Scientist: How does a nanobody grip helices whose exposed hydrophobic side chains lie among charged ones? That is the problem posed by this WXG100 family type VII secretion target from Micrococcales.

The target sequence is: MAWLGMNDDEVHAQGNVLHQQAEAIQQLIGKVDQEVESLKANWQGEDSRQFEQEWTGTHRPELQKAKKLLEDMKLTIDREVQQQRSTSSQY

The starting nanobody is: QLQLVESGGGLVQAGGSLRLSCTASGSFFHMGWFRQGPGKEREFVAYIFLLGDKTYYADSVKGRFTISRDNAKNTLYLQMNSLKSEDTAVYYCAAISVDYSQNGRVWGKGTRVTVSS

Colleague: It has to cover the greasy surface while leaving the charges with partners or water. All structures and binding outcomes here are computed predictions, not laboratory measurements. Numbering runs sequentially along each chain, without an antibody scheme. Each trial is compared with the best design so far, the reference.

Scientist: What does Q102->D do in the binder's CDR3 loop?

Colleague: It is predicted to be harmful. Q102 makes a backbone hydrogen bond to target K31. Aspartate might seem a natural partner for lysine, but the variant has no reliable docking position.

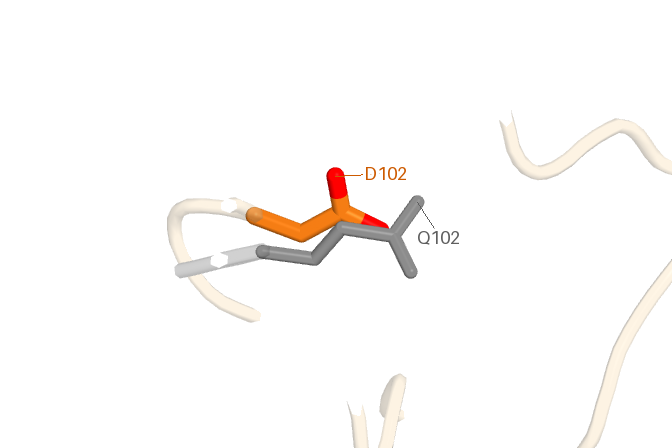
Binder substitution Q102->D, with the old side chain gray and the new orange; target residues, blue in close-ups, are too distant to appear here. In every panel, a dashed line is a polar contact in that particular model; only those that persist from model to model count as bonds in the text.

Scientist: And K54->H with Y56->I, around CDR2?

Colleague: Predicted affinity is much lower. Binder K54 forms a salt bridge with target E54, while Y56 lies against target W43, D47, Q50 and F51. The variant cannot be placed confidently; losing the charge, the broad ring or both could be responsible.

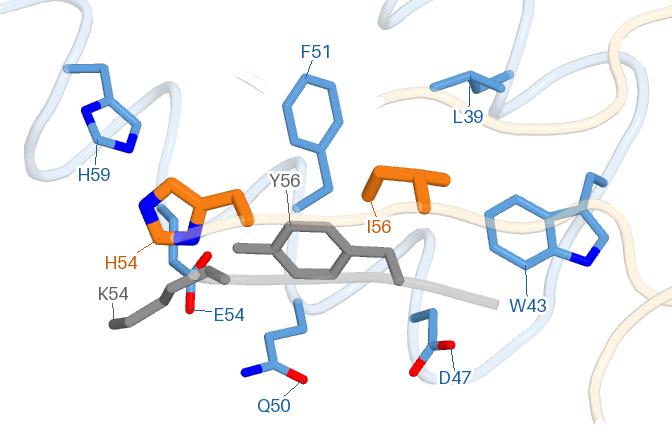
K54->H and Y56->I, with target residues including W43, D47, F51 and E54.

Scientist: What about Q102->G?

Colleague: The modelled interaction gets far weaker, and the pose is uncertain. Glycine could still make a backbone bond to target K31, but its flexibility may unsettle the loop.

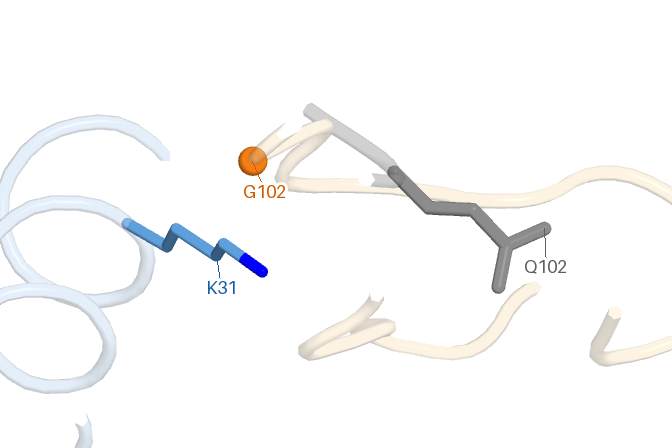
Q102->G laid onto the earlier design's pose, beside target K31.

Scientist: How does the framework substitution Y47->M fare?

Colleague: Predicted affinity is higher, making this the reference. Tyrosine hydrogen-bonds to target E35 and touches F51. Methionine gives up E35 and nestles against target L39, W43 and F51, a patch that plausibly suits its flexible, nonpolar chain. Other contacts shift too, with binder F34 and R42 reaching target N42.

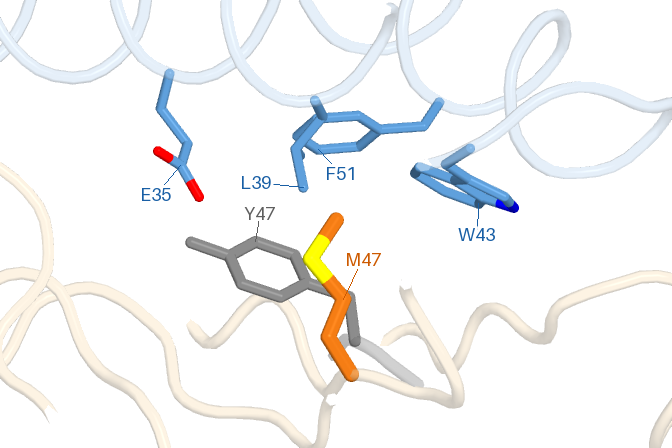
Y47->M among target E35, L39, W43 and F51.

Scientist: What of H30->I in CDR1, together with Y100->S in CDR3?

Colleague: The pair is predicted to be helpful, and both join M47 in the reference. Binder H30 rests against target E35, whereas I30 meets target V32 and F51, apparently a good hydrophobic match. Y100 leans on target Q27, while serine only grazes Q27 and K31. The contacts with target N42 disappear. Neither substitution can take the credit alone.

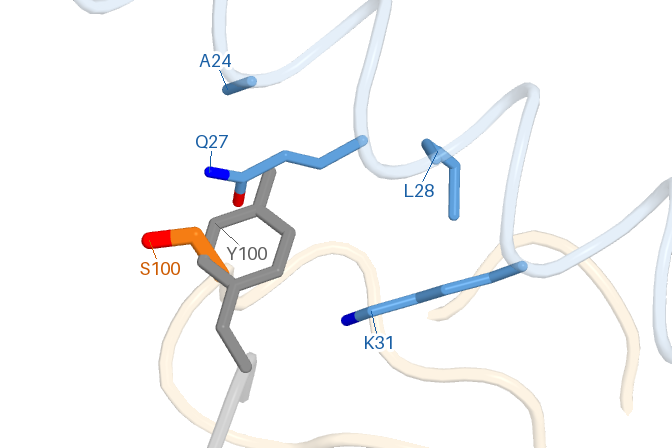
Y100->S near target A24, Q27, L28 and K31.

Scientist: And S100->A with Q102->G?

Colleague: Predicted affinity is far lower. A100 gains a backbone hydrogen bond to target K31, but G102 hardly reaches that lysine, and binder S97 and D99 lose their backbone bonds to it. This suggests that the shape of the whole loop matters.

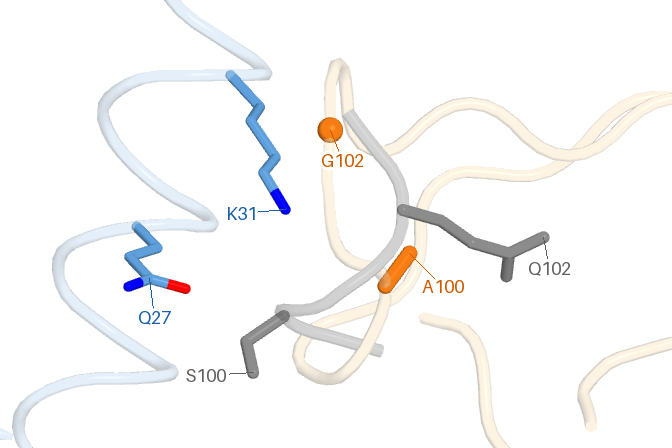
S100->A and Q102->G beside target Q27 and K31.

Scientist: What happens with L51->A in CDR2 and R105->I in CDR3?

Colleague: They are predicted to be very harmful, leaving no dependable pose. Binder L51 only brushes target H59, but R105 forms a salt bridge with target E35 and a hydrogen bond with S38. Isoleucine's side chain can do neither, making it the likelier cause.

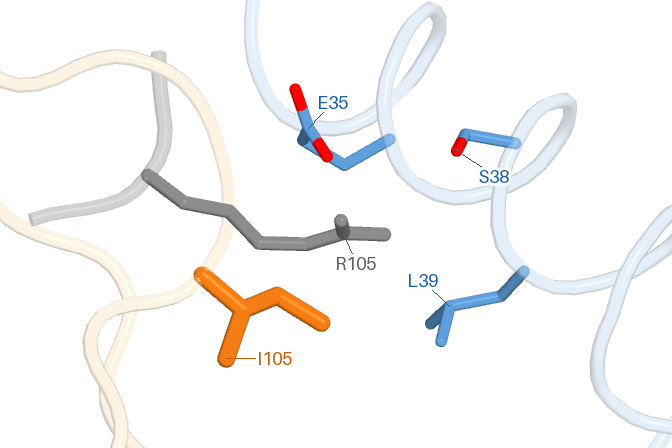
R105->I with target E35, S38 and L39.

Scientist: How about S97->N and S100->G?

Colleague: The modelled interaction gets much weaker. S97 bonds through its backbone to target K31, while S100 makes only glancing contact. The new contacts are uncertain, but extra bulk at 97 or extra freedom at 100 could distort CDR3.

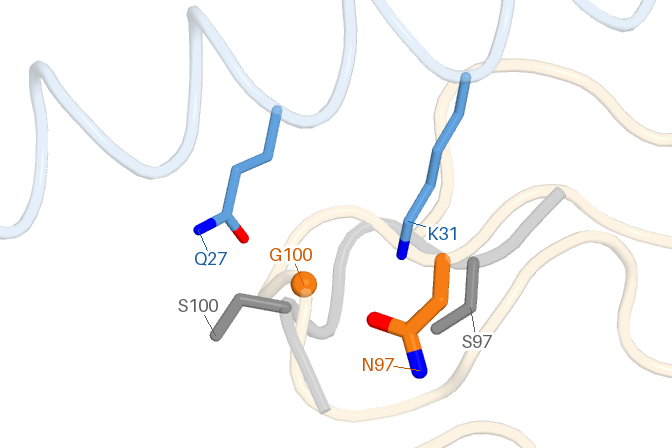
S97->N and S100->G near target Q27 and K31.

Scientist: And S100->P with R105->D?

Colleague: Predicted affinity is much lower, with no convincing bound arrangement. Aspartate puts a negative charge where arginine pairs with target E35, so repulsion is plausible. Proline may also constrain the loop beside target K31.

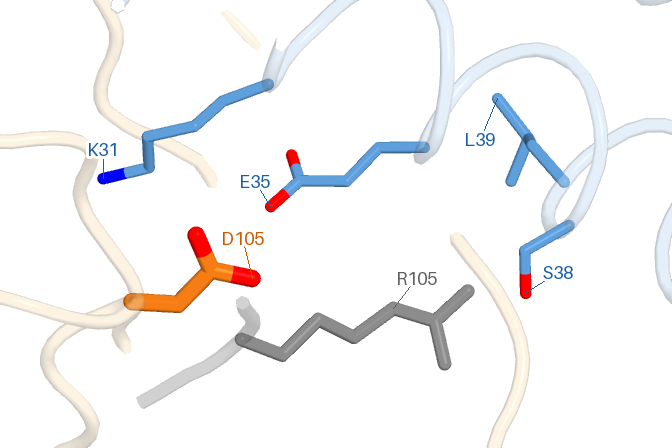
R105->D with target K31, E35, S38 and L39.

Scientist: What do I96->F and V98->L do in CDR3?

Colleague: Together they are predicted to be strongly harmful. I96 sits against target K31 and E35, and V98 skims target L28. The larger replacements may crowd the helix, though there is no trustworthy pose to confirm that.

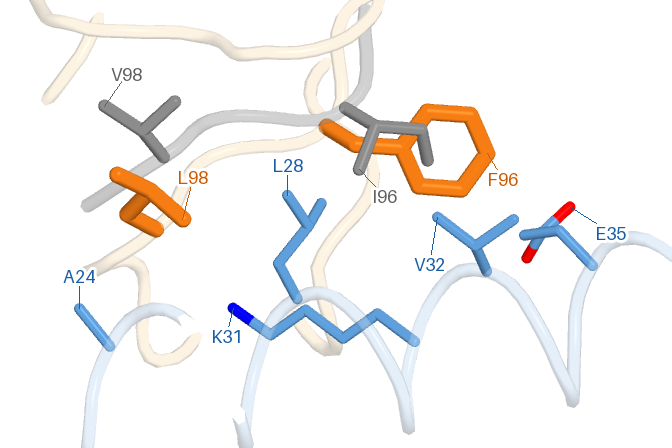
I96->F and V98->L facing target A24, L28, K31, V32 and E35.

Scientist: And I96->L with Q102->G?

Colleague: The modelled interaction gets far weaker, and the placement is unresolved. Both original residues contact target K31. Since Q102->G alone is predicted to be very harmful in the starting design, this says little about leucine.

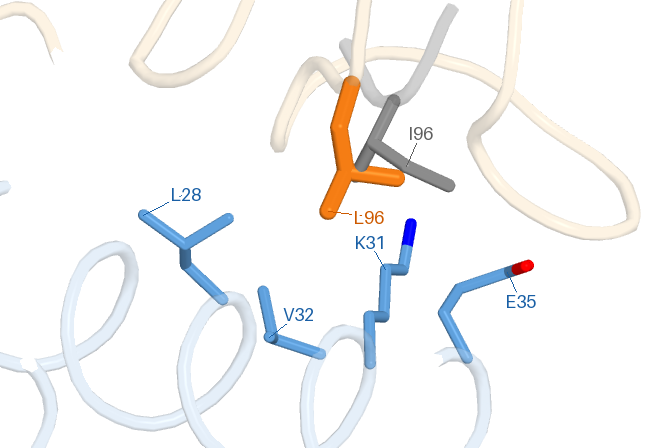
I96->L beside target L28, K31, V32 and E35.

Scientist: What about F29->I in CDR1, with Y56->N?

Colleague: Predicted affinity is far lower. Binder F29 covers target L28, V32 and L63; Y56 covers the patch around target W43 and F51 and hydrogen-bonds to E54. The variant docks unreliably, perhaps because smaller side chains leave both patches exposed.

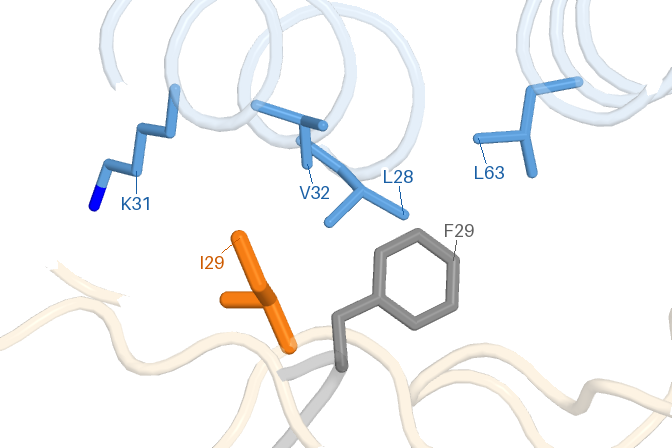
F29->I with target L28, K31, V32 and L63.

Scientist: How does S97->R fare by itself?

Colleague: It is predicted to be very harmful. Serine's backbone bonds to target K31, whereas the arginine variant finds no clear pose. A long, positive side chain may fit poorly in a loop that receives a lysine.

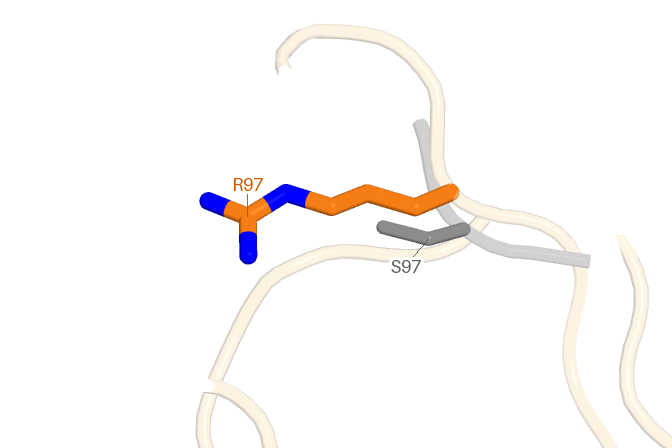
S97->R, with no target residue close enough to draw.

Scientist: And Q102->D on the current reference?

Colleague: The modelled interaction gets much weaker. The backbone bond to target K31 goes, and aspartate keeps no consistent target contact. Taken with the glycine result, this suggests that glutamine's side chain helps hold the loop's shape.

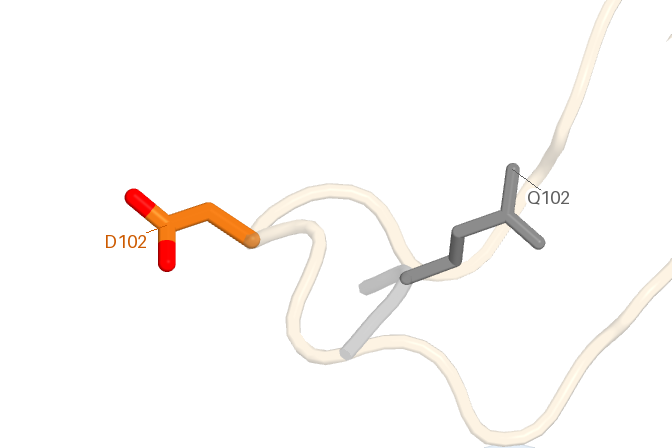
Q102->D with the old binder laid onto the new pose and no target residue near enough to draw.

Scientist: What do F49->S and L51->Q do around CDR2?

Colleague: Predicted affinity is lower. Binder F49 lies against target F51, W55 and H59, and binder L51 just reaches H59. Neither polar replacement holds a contact. Losing the aromatic packing probably matters more, although this trial cannot separate them.

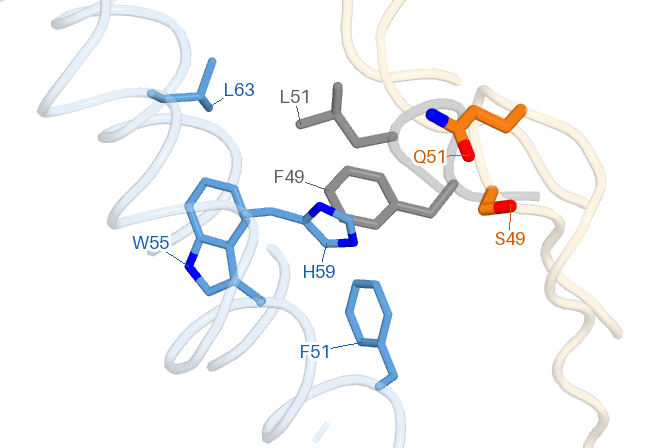
F49->S and L51->Q near target F51, W55, H59 and L63.

Scientist: And L51->Y with Y56->F?

Colleague: The modelled interaction gets stronger, so both enter the reference. Binder Y51, like leucine, only grazes target H59. F56 keeps the packing with target W43, Q50 and F51, loses D47, and rests against E54 without the hydrogen bond. Binder K54 also gains packing on E54. These contacts do not clearly explain the gain.

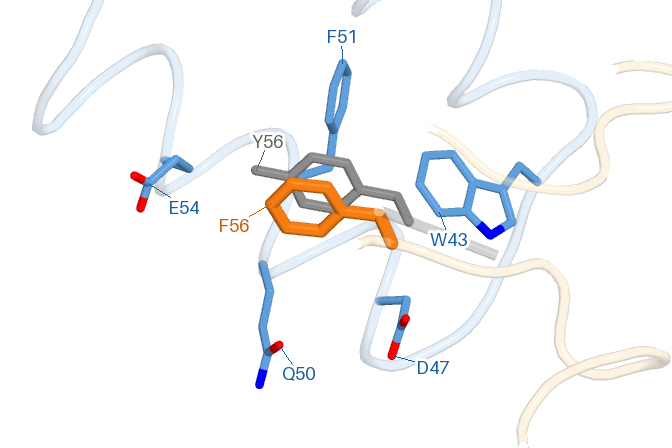
Y56->F among target W43, D47, Q50, F51 and E54.

Scientist: What about M47->Y with F56->Y?

Colleague: The pair is predicted to be helpful and becomes the reference. Y47 keeps methionine's contacts with target L39 and F51 and adds a hydrogen bond to E35. Y56 touches the same residues as phenylalanine, while binder K54 loses its packing on target E54. Since Y47->M is favored earlier, either the surroundings alter the preference at 47 or Y56 supplies the gain.

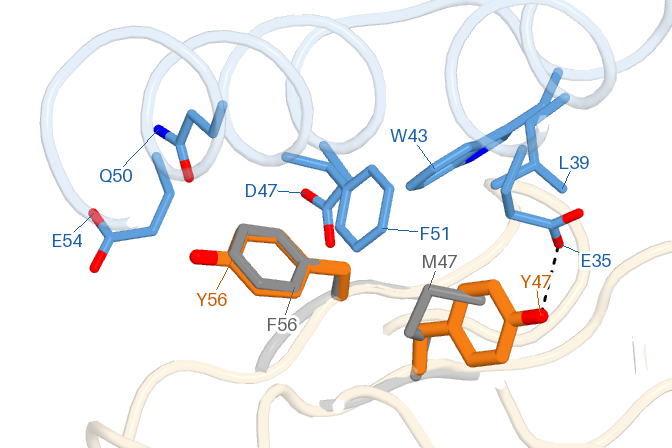
M47->Y and F56->Y, with target residues including E35, L39, W43, F51 and E54.

Scientist: Which design ranks highest overall?

Colleague: That one, with predicted affinity far higher than the start and a confidently modelled interface. Its sequence is: QLQLVESGGGLVQAGGSLRLSCTASGSFFIMGWFRQGPGKEREFVAYIFLYGDKTYYADSVKGRFTISRDNAKNTLYLQMNSLKSEDTAVYYCAAISVDSSQNGRVWGKGTRVTVSS

Its net substitutions are H30->I, L51->Y and Y100->S, with S100 now hydrogen-bonding to target Q27.

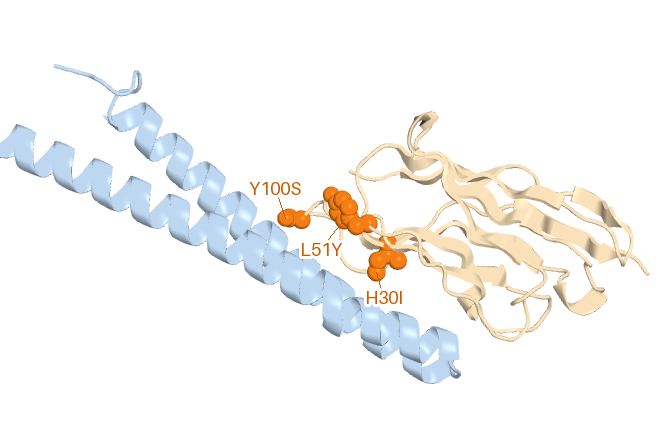
The whole final complex, with the target pale blue, the binder pale orange and side chains that differ from the start as orange spheres.

Scientist: So what does this target want from a binder?

Colleague: The predictions favor aromatic rings at binder positions 29, 49 and 56, with isoleucine at 30, covering the hydrophobic surface around target V32, W43, F51 and W55. Binder F34 and F44 cover target L39, and position 47 takes methionine or tyrosine, the latter also bonding to target E35.

For the charges, they favor binder R105 opposite target E35, binder K62 opposite target D47, and a CDR3 that offers the backbone of S97, D99 and Q102 to target K31. They disfavor arginine at 97 and glycine or aspartate at 102. On the less direct evidence of paired substitutions, they also argue against removing the rings at 29, 49 and 56, replacing R105, or enlarging 96 and 98 together.